# Designing a minibinder for a Holliday junction resolvase

The target is the Holliday junction resolvase of Sphingomonas ginsenosidivorax.

Target sequence: MSGTPIQAGDAGEDLTRRLLDQCDVSWFFVEQDRATKSTRLRALGAKRVDLVVAFQGTSLLLDSKCQHPSKRAPDGSLTFGLERTEIARLEATAKEFGLPLAVIFWDRGVQSATYVIEYLDRLDREVEIAGKPGLAACFERHETCDVMLFD

Starting binder: MVDIEKDIKFPFEVEDAEVFVDKDNNIDIEIKLPSGKHIEVFIAVELDENGKIKLVAVDVETDDPELKDKLKKVFLEQFMDNKVVKKVLKKYKK

Predicted structure:
């Protein structure tokens, strides 16, 4: 008898919720069931985020990823990428709700809880990442932990 | 009544599926599994002036990340075929 290991994406969501709790930040998880996505959001091509976070007297839309970085620089900075299609879908959501949207990337390639977090509108859209058709640039952030966007 | 299973191959049993094609040729497939789980497959298609595929991108929404990667591959391979794309667009685009 054995439990199935938590998948990489599931681990990222768990890590994100723990991080937010450690920061004493209010959040709730967005239901991903078909019945909880309106016809209008579907027609806009919008993508639901994982969480809504209370932030600076308003709300932040937050999506969680757990993936291998596309680049690890010698100075410790990490580069993560999103496909242009996913970026466009998240942008449609941010625009429709009029809220800031951030993505947190948990580094799948290390044992420690290393992450990068950045606002979607700060992506460098001129960078292409090999192996991802329609690729957009990624967040470049030299952060390894403990410095919280929400502080 | 549209028979989505004959137009699109699924690597698993499907209870129900709905297809929506927007004005920009994005194909949104809302899938319900017998387990009651939901999957969304979003396929962005860009065609050249001759109607041939220039770009196909697939995004999958599911709470199962292993299934997400598998489905991205399956649908990307399927929708790189111009005949499949043209058939789906012709049948479902308003």

Every structure and binding effect described here is a computer prediction, not a measurement.

## The binder's strands and second helix

Does mutating the binder's phenylalanine 20 to isoleucine, aspartate 59 to proline and aspartate 64 to glutamate improve predicted binding? The starting design, our first parent, has no reliable docking position from which to read contacts.

Result: No, it makes it worse. The variant is also unplaced, so contacts offer no explanation.

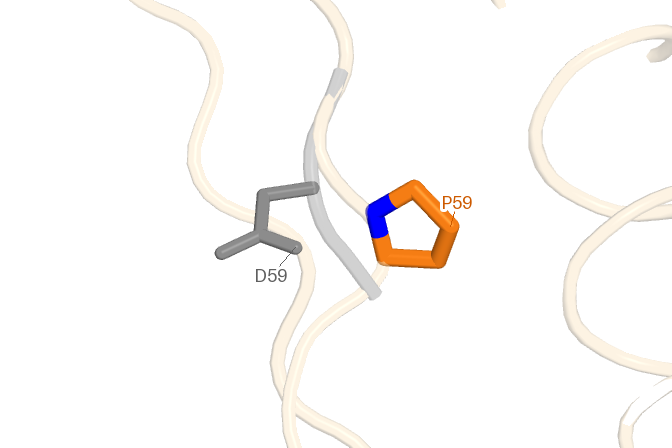
Aspartate 59 to proline, with the old side chain gray and the new one orange; target residues, blue in close-ups, are too distant to appear. These views use one predicted model apiece and draw its polar contacts as dashes; the text counts only contacts that most of the models share.

Does phenylalanine 42 to methionine, in the still unplaced parent's third strand, compromise predicted binding?

Result: Yes. The binder remains unsettled, and the cause is unclear.

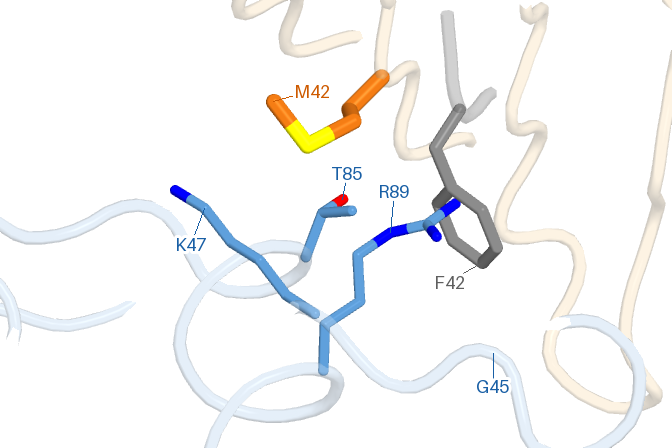
Phenylalanine 42 to methionine, with target Gly45, Lys47, Thr85 and Arg89.

Is predicted binding better or worse with glutamate 30 to histidine, histidine 38 to asparagine and glutamate 40 to aspartate, strand positions with no established partners?

Result: Worse. Again no dependable complex emerges to show why.

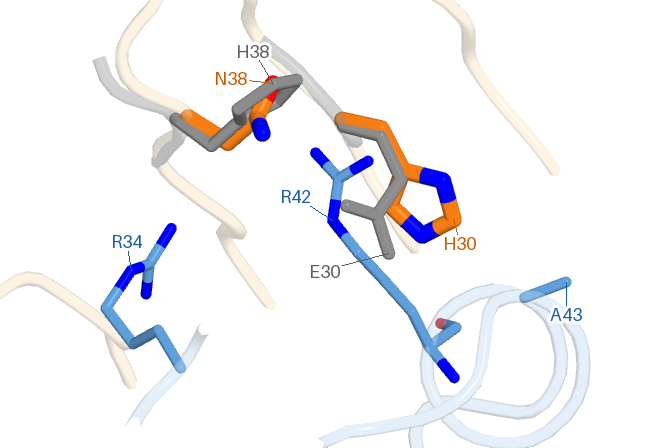
Glutamate 30 to histidine and histidine 38 to asparagine, with target Arg34, Arg42 and Ala43.

Does lysine 72 to glutamate, in the undocked parent's second helix, improve predicted binding?

Result: Yes, greatly, and this variant becomes the parent. The binder now docks, though Glu72 makes no lasting contact. Shedding positive charge may help it approach an arginine-rich surface.

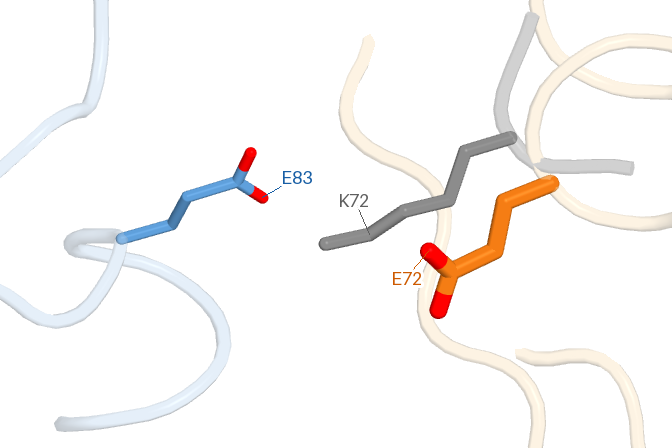
Lysine 72 to glutamate, with target Glu83.

## The sheet face and its flanks

Do aspartate 22 to threonine, aspartate 28 to phenylalanine and alanine 44 to leucine compromise predicted binding? Asp22 grazes the target's Ala43, Asp28 forms a salt bridge with its Arg42, and Ala44 rests on its Thr85.

Result: No, they improve it, and all are carried forward. The binder shifts, setting Thr22 against the target's Leu44, Phe28 against its Arg42, Gly45 and Arg89, and the binder's Leu44 against its Arg84. Binder Glu30 and Glu40 gain salt bridges to target Arg34 and Arg89 respectively, while contacts with target Asp33 and Ala35 disappear. Broader nonpolar packing plausibly contributes, but no mutation can be credited alone.

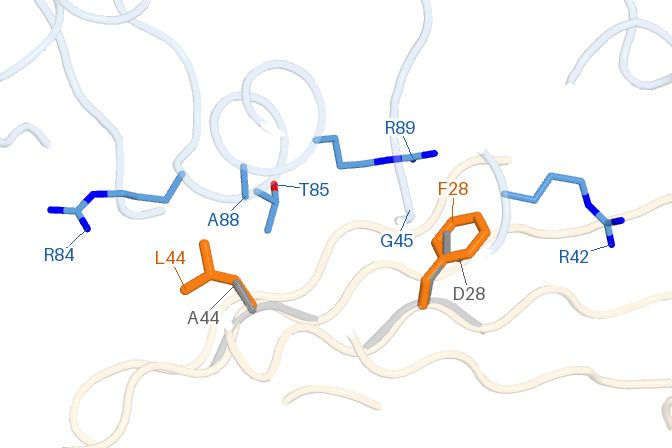
Aspartate 28 to phenylalanine and alanine 44 to leucine, with target Arg42, Gly45, Arg84, Thr85, Ala88 and Arg89.

Is predicted binding better or worse with phenylalanine 20 to valine, asparagine 26 to aspartate and glutamate 72 to isoleucine? Phe20 lies on the target's Ala43, Asn26 brushes its Ala88, and Glu72 now pairs with its Lys132.

Result: Much worse. The binder no longer docks reliably, perhaps because ring packing and a salt bridge are removed together.

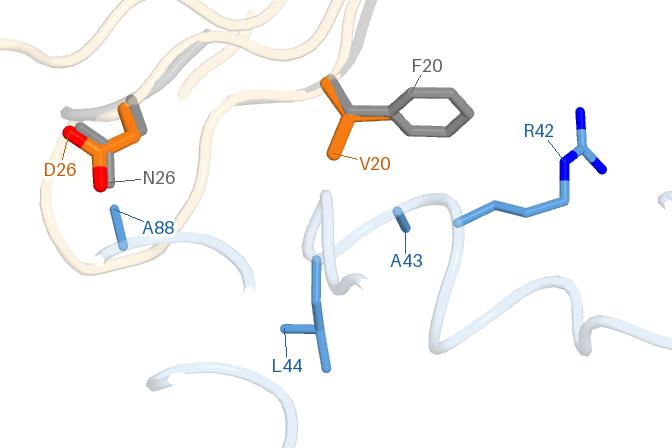
Phenylalanine 20 to valine and asparagine 26 to aspartate, with target Arg42, Ala43, Leu44 and Ala88.

Do histidine 38 to tyrosine, aspartate 59 to glycine and lysine 86 to glutamate improve predicted binding? His38 leans on the target's Arg34, Asp59 touches its Thr85 near the like-charged Glu83, and Lys86, in the third helix, has no regular partner.

Result: Yes, and this is the new parent. Tyr38 keeps the Arg34 contact, Gly59 only skims the target, and the binder's Glu86 stays unengaged. Binder Lys68 gains a salt bridge to target Glu83, although Glu72 also nears that acid and binder Glu46 loses its bridge to target Arg84. Relieving repulsion at position 59 may be part of the shared gain.

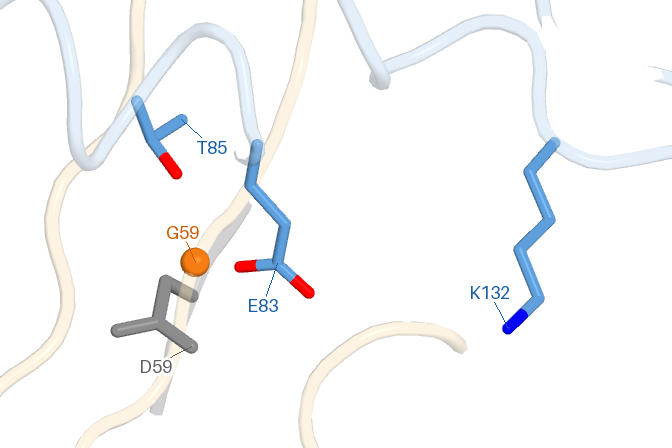
Aspartate 59 to glycine, with target Glu83, Thr85 and Lys132.

Do phenylalanine 20 to methionine, tyrosine 38 to arginine and glutamate 72 to lysine compromise predicted binding? The old residues sit by the target's Ala43, Arg34 and Glu83, respectively.

Result: Yes, severely. Met20 moves onto target Arg42, and Arg38 meets the like-charged Arg34. Lys72 takes over from Lys68 in pairing with target Glu83, but crowds target Lys132. Added positive charge is a likely culprit.

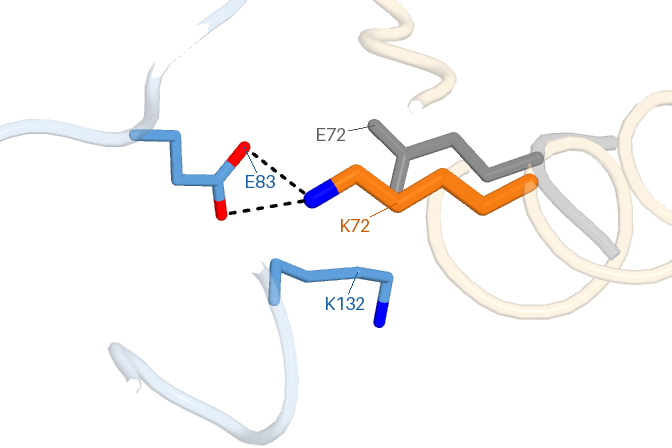
Glutamate 72 to lysine, with target Glu83 and Lys132.

Is predicted binding better or worse with phenylalanine 42 to leucine, glutamate 61 to lysine and lysine 68 to isoleucine? Phe42 covers the target's Gly45, Thr85, Ala88 and Arg89; Glu61 pairs with its Lys47, near its Glu86; Lys68 pairs with its Glu83.

Result: Far worse. Leu42 reaches only Thr85 and Arg89, both salt bridges vanish, and binder Phe28 slips off Arg89. These losses probably add up.

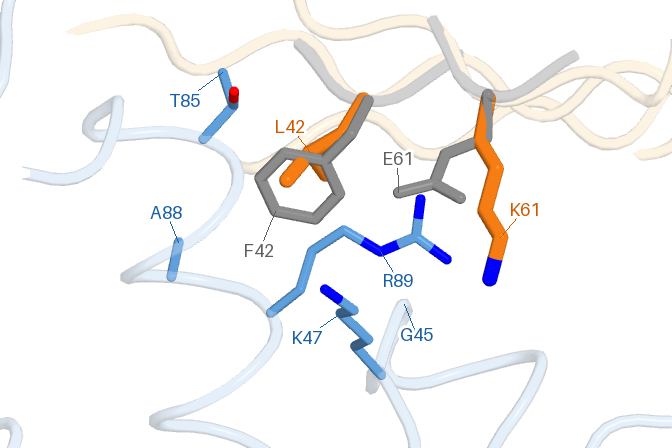
Phenylalanine 42 to leucine and glutamate 61 to lysine, with target Gly45, Lys47, Thr85, Ala88 and Arg89.

## Around the target's Arg34, Arg42 and Glu83

Does glutamate 30 to lysine improve predicted binding? Glu30, in the second strand, forms salt bridges with the target's Arg34 and Arg42.

Result: No, it makes it far worse, and stable docking is lost. This lone mutation points to repulsion replacing attraction between the arginines.

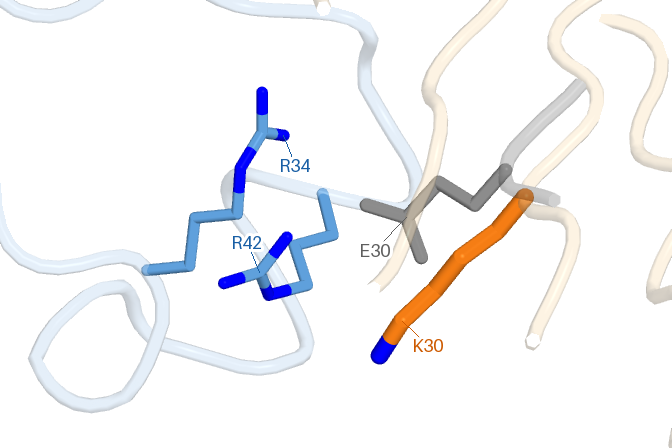
Glutamate 30 to lysine, with target Arg34 and Arg42.

Do phenylalanine 28 to threonine, glutamate 30 to isoleucine and tyrosine 38 to phenylalanine compromise predicted binding? Phe28 spans the target's Arg42, Gly45 and Arg89, Glu30 bridges its Arg34 and Arg42, and Tyr38 rests on its Arg34.

Result: Yes. Thr28 and Phe38 make only glancing contacts, and Ile30 touches Arg42 without a charge to offer. Binder Glu18 and Glu61 also lose their bridges. Thinner packing and fewer charge pairs probably outweigh a new bridge from binder Glu40 to target Lys37.

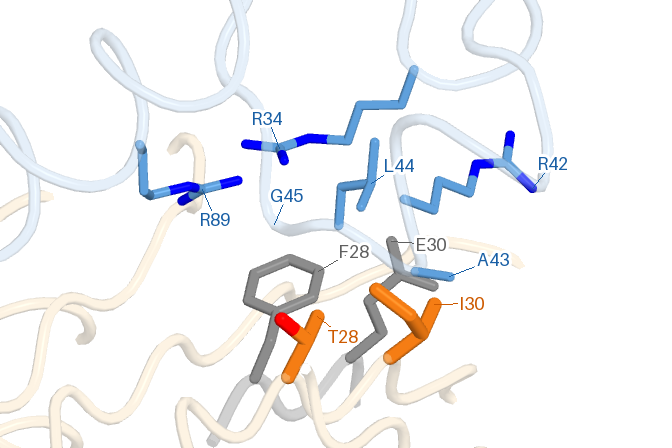
Phenylalanine 28 to threonine and glutamate 30 to isoleucine, with target Arg34, Arg42, Ala43, Leu44, Gly45 and Arg89.

Is predicted binding better or worse with glutamate 72 to serine? Glu72 lies close to the target's like-charged Glu83.

Result: Neither; it looks about equal, so the parent stays. Ser72 has no persistent contact, and binder Lys68 loses its bridge to Glu83. Avoiding lysine here seems to matter more than having an acid.

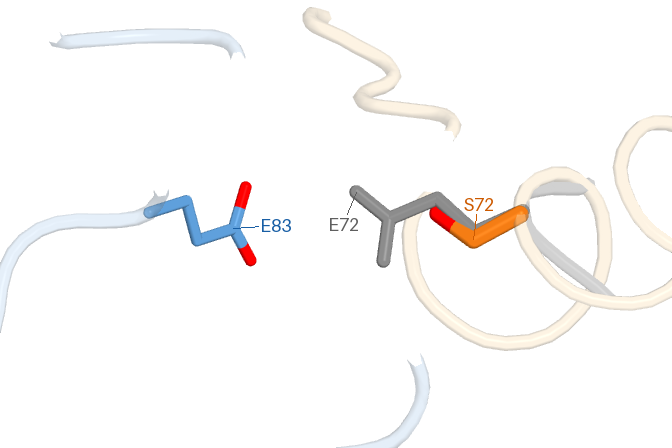
Glutamate 72 to serine, with target Glu83.

Do glutamate 18 to isoleucine, tyrosine 38 to arginine and leucine 55 to lysine improve predicted binding? Glu18 pairs with the target's Arg42, Tyr38 lies against its Arg34, and Leu55 grazes its Arg84.

Result: No, they make it worse. Ile18 only brushes Arg42, Arg38 sits on Arg34, which loses its bridge to binder Glu30, and Lys55 nears Arg84. Positive side chains again appear poorly suited beside the target's arginines.

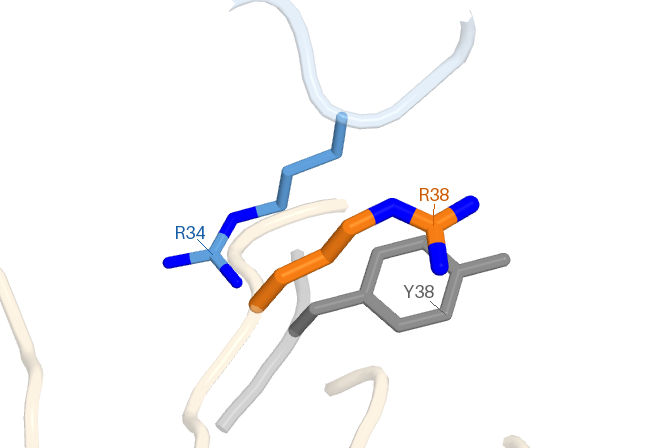
Tyrosine 38 to arginine, with target Arg34.

Does glutamate 18 to isoleucine alone, removing the first strand's salt bridge to the target's Arg42, compromise predicted binding?

Result: No, it matches the parent, which is retained. Ile18 hardly reaches Arg42, so this bridge seems dispensable. The previous loss therefore probably involves Arg38, Lys55 or both.

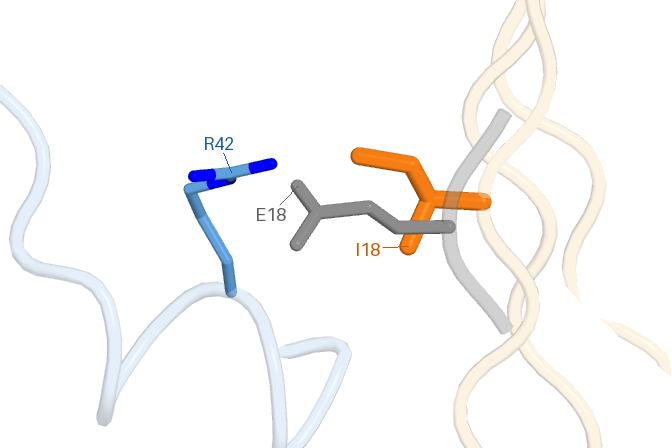
Glutamate 18 to isoleucine, with target Arg42.

## The target's Arg84–Arg89 helix and the arginines nearby

Is predicted binding better or worse with asparagine 26 to histidine, phenylalanine 42 to histidine and glutamate 72 to aspartate? Asn26 has no consistent partner, Phe42 covers the target's Gly45, Thr85, Ala88 and Arg89, and Glu72 neighbors its Glu83.

Result: Worse. His26 skims Ala88 and Asp72 stays near Glu83. His42 hydrogen-bonds to Arg89 but leaves Gly45 and Ala88, and binder Glu61 releases target Lys47. The smaller, more polar ring may cover this patch less well.

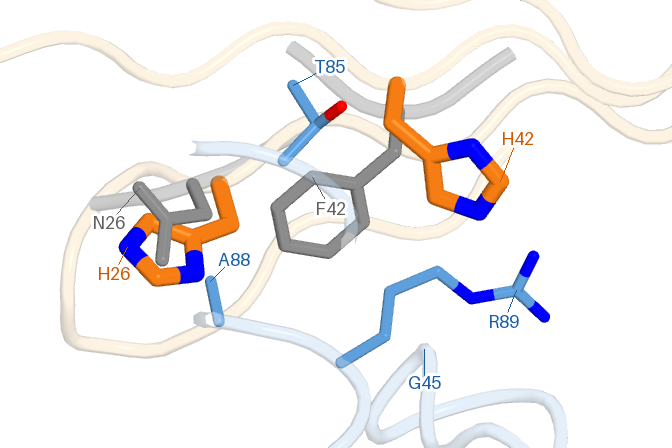
Phenylalanine 42 to histidine and asparagine 26 to histidine, with target Gly45, Thr85, Ala88 and Arg89.

Do glutamate 18 to phenylalanine, glutamate 30 to glutamine and alanine 57 to glycine improve predicted binding? Both glutamates pair with the target's Arg42, Glu30 also with its Arg34, and Ala57 lightly touches its Thr85.

Result: No, they make it worse. Phe18 finds no partner, Gly57 still grazes Thr85, and Gln30 hydrogen-bonds to Arg42 but forms no salt bridge. Since Glu18 appears expendable, neutralizing position 30 is a plausible, though unisolated, cause.

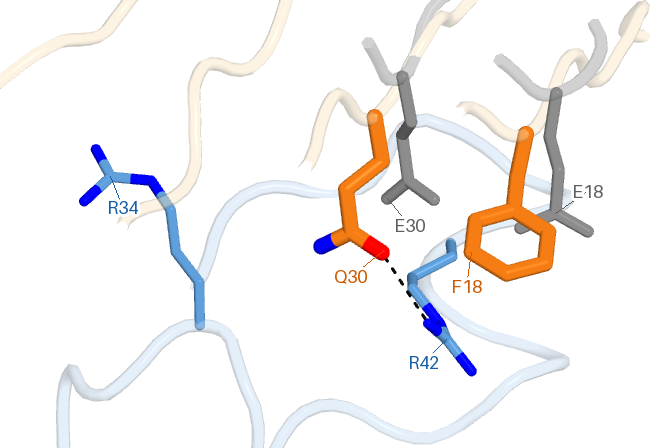
Glutamate 30 to glutamine and glutamate 18 to phenylalanine, with target Arg34 and Arg42.

Does leucine 44 to glutamate compromise predicted binding? The binder's Leu44 rests against the target's Arg84.

Result: No, it is about level, and the parent stands. Glu44 contacts target Thr85 and Ala88, and both it and binder Glu46 form salt bridges with Arg84. The cost of stripping water from these charges may offset the new attraction.

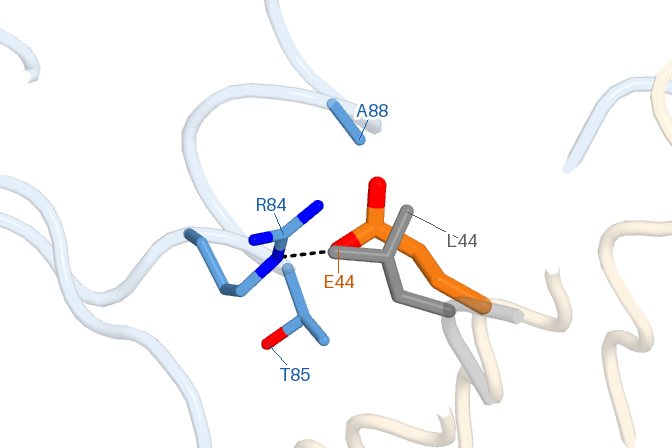
Leucine 44 to glutamate, with target Arg84, Thr85 and Ala88.

## What this target wants

The best design, predicted to bind far better than the start, carries Thr22, Phe28, Tyr38, Leu44, Gly59, Glu72 and Glu86.

Final binder: MVDIEKDIKFPFEVEDAEVFVTKDNNIFIEIKLPSGKYIEVFILVELDENGKIKLVAVGVETDDPELKDKLEKVFLEQFMDNKVVEKVLKKYKK

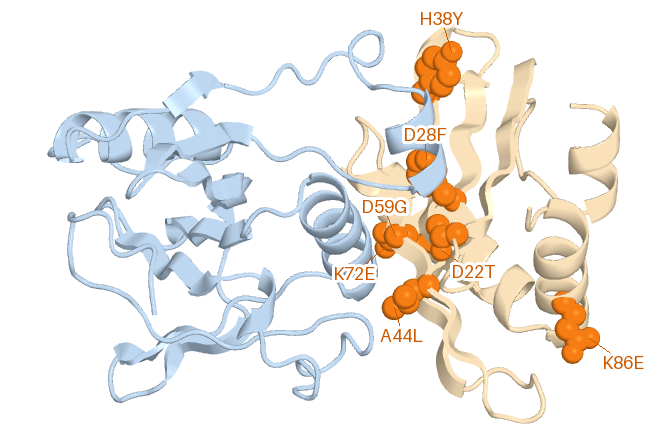
The final complex, with the target pale blue, the binder pale orange and mutated side chains as orange spheres.

The predictions favor a sheet that offers acids and aromatic rings to the target's arginines. The clearest requirement is binder Glu30, between target Arg34 and Arg42. Binder Glu40 pairs with target Arg34 and Arg89, and Glu61 with target Lys47.

Phenylalanines at binder positions 28 and 42 cover target Gly45 and Arg89, flanked by Phe20 on target Ala43, Thr22 on target Leu44 and Tyr38 on target Arg34. Support for these comes mostly from combined mutations. The binder has more freedom at 18 (glutamate or isoleucine), 44 (leucine or glutamate) and 72 (glutamate or serine).

The predictions disfavor lysine at binder positions 30 and 72 and, less certainly, positive charge at 38, 55 and 61 or smaller replacements for the phenylalanines. The interface does accommodate a positive charge at binder Lys68, facing the target's acidic Glu83.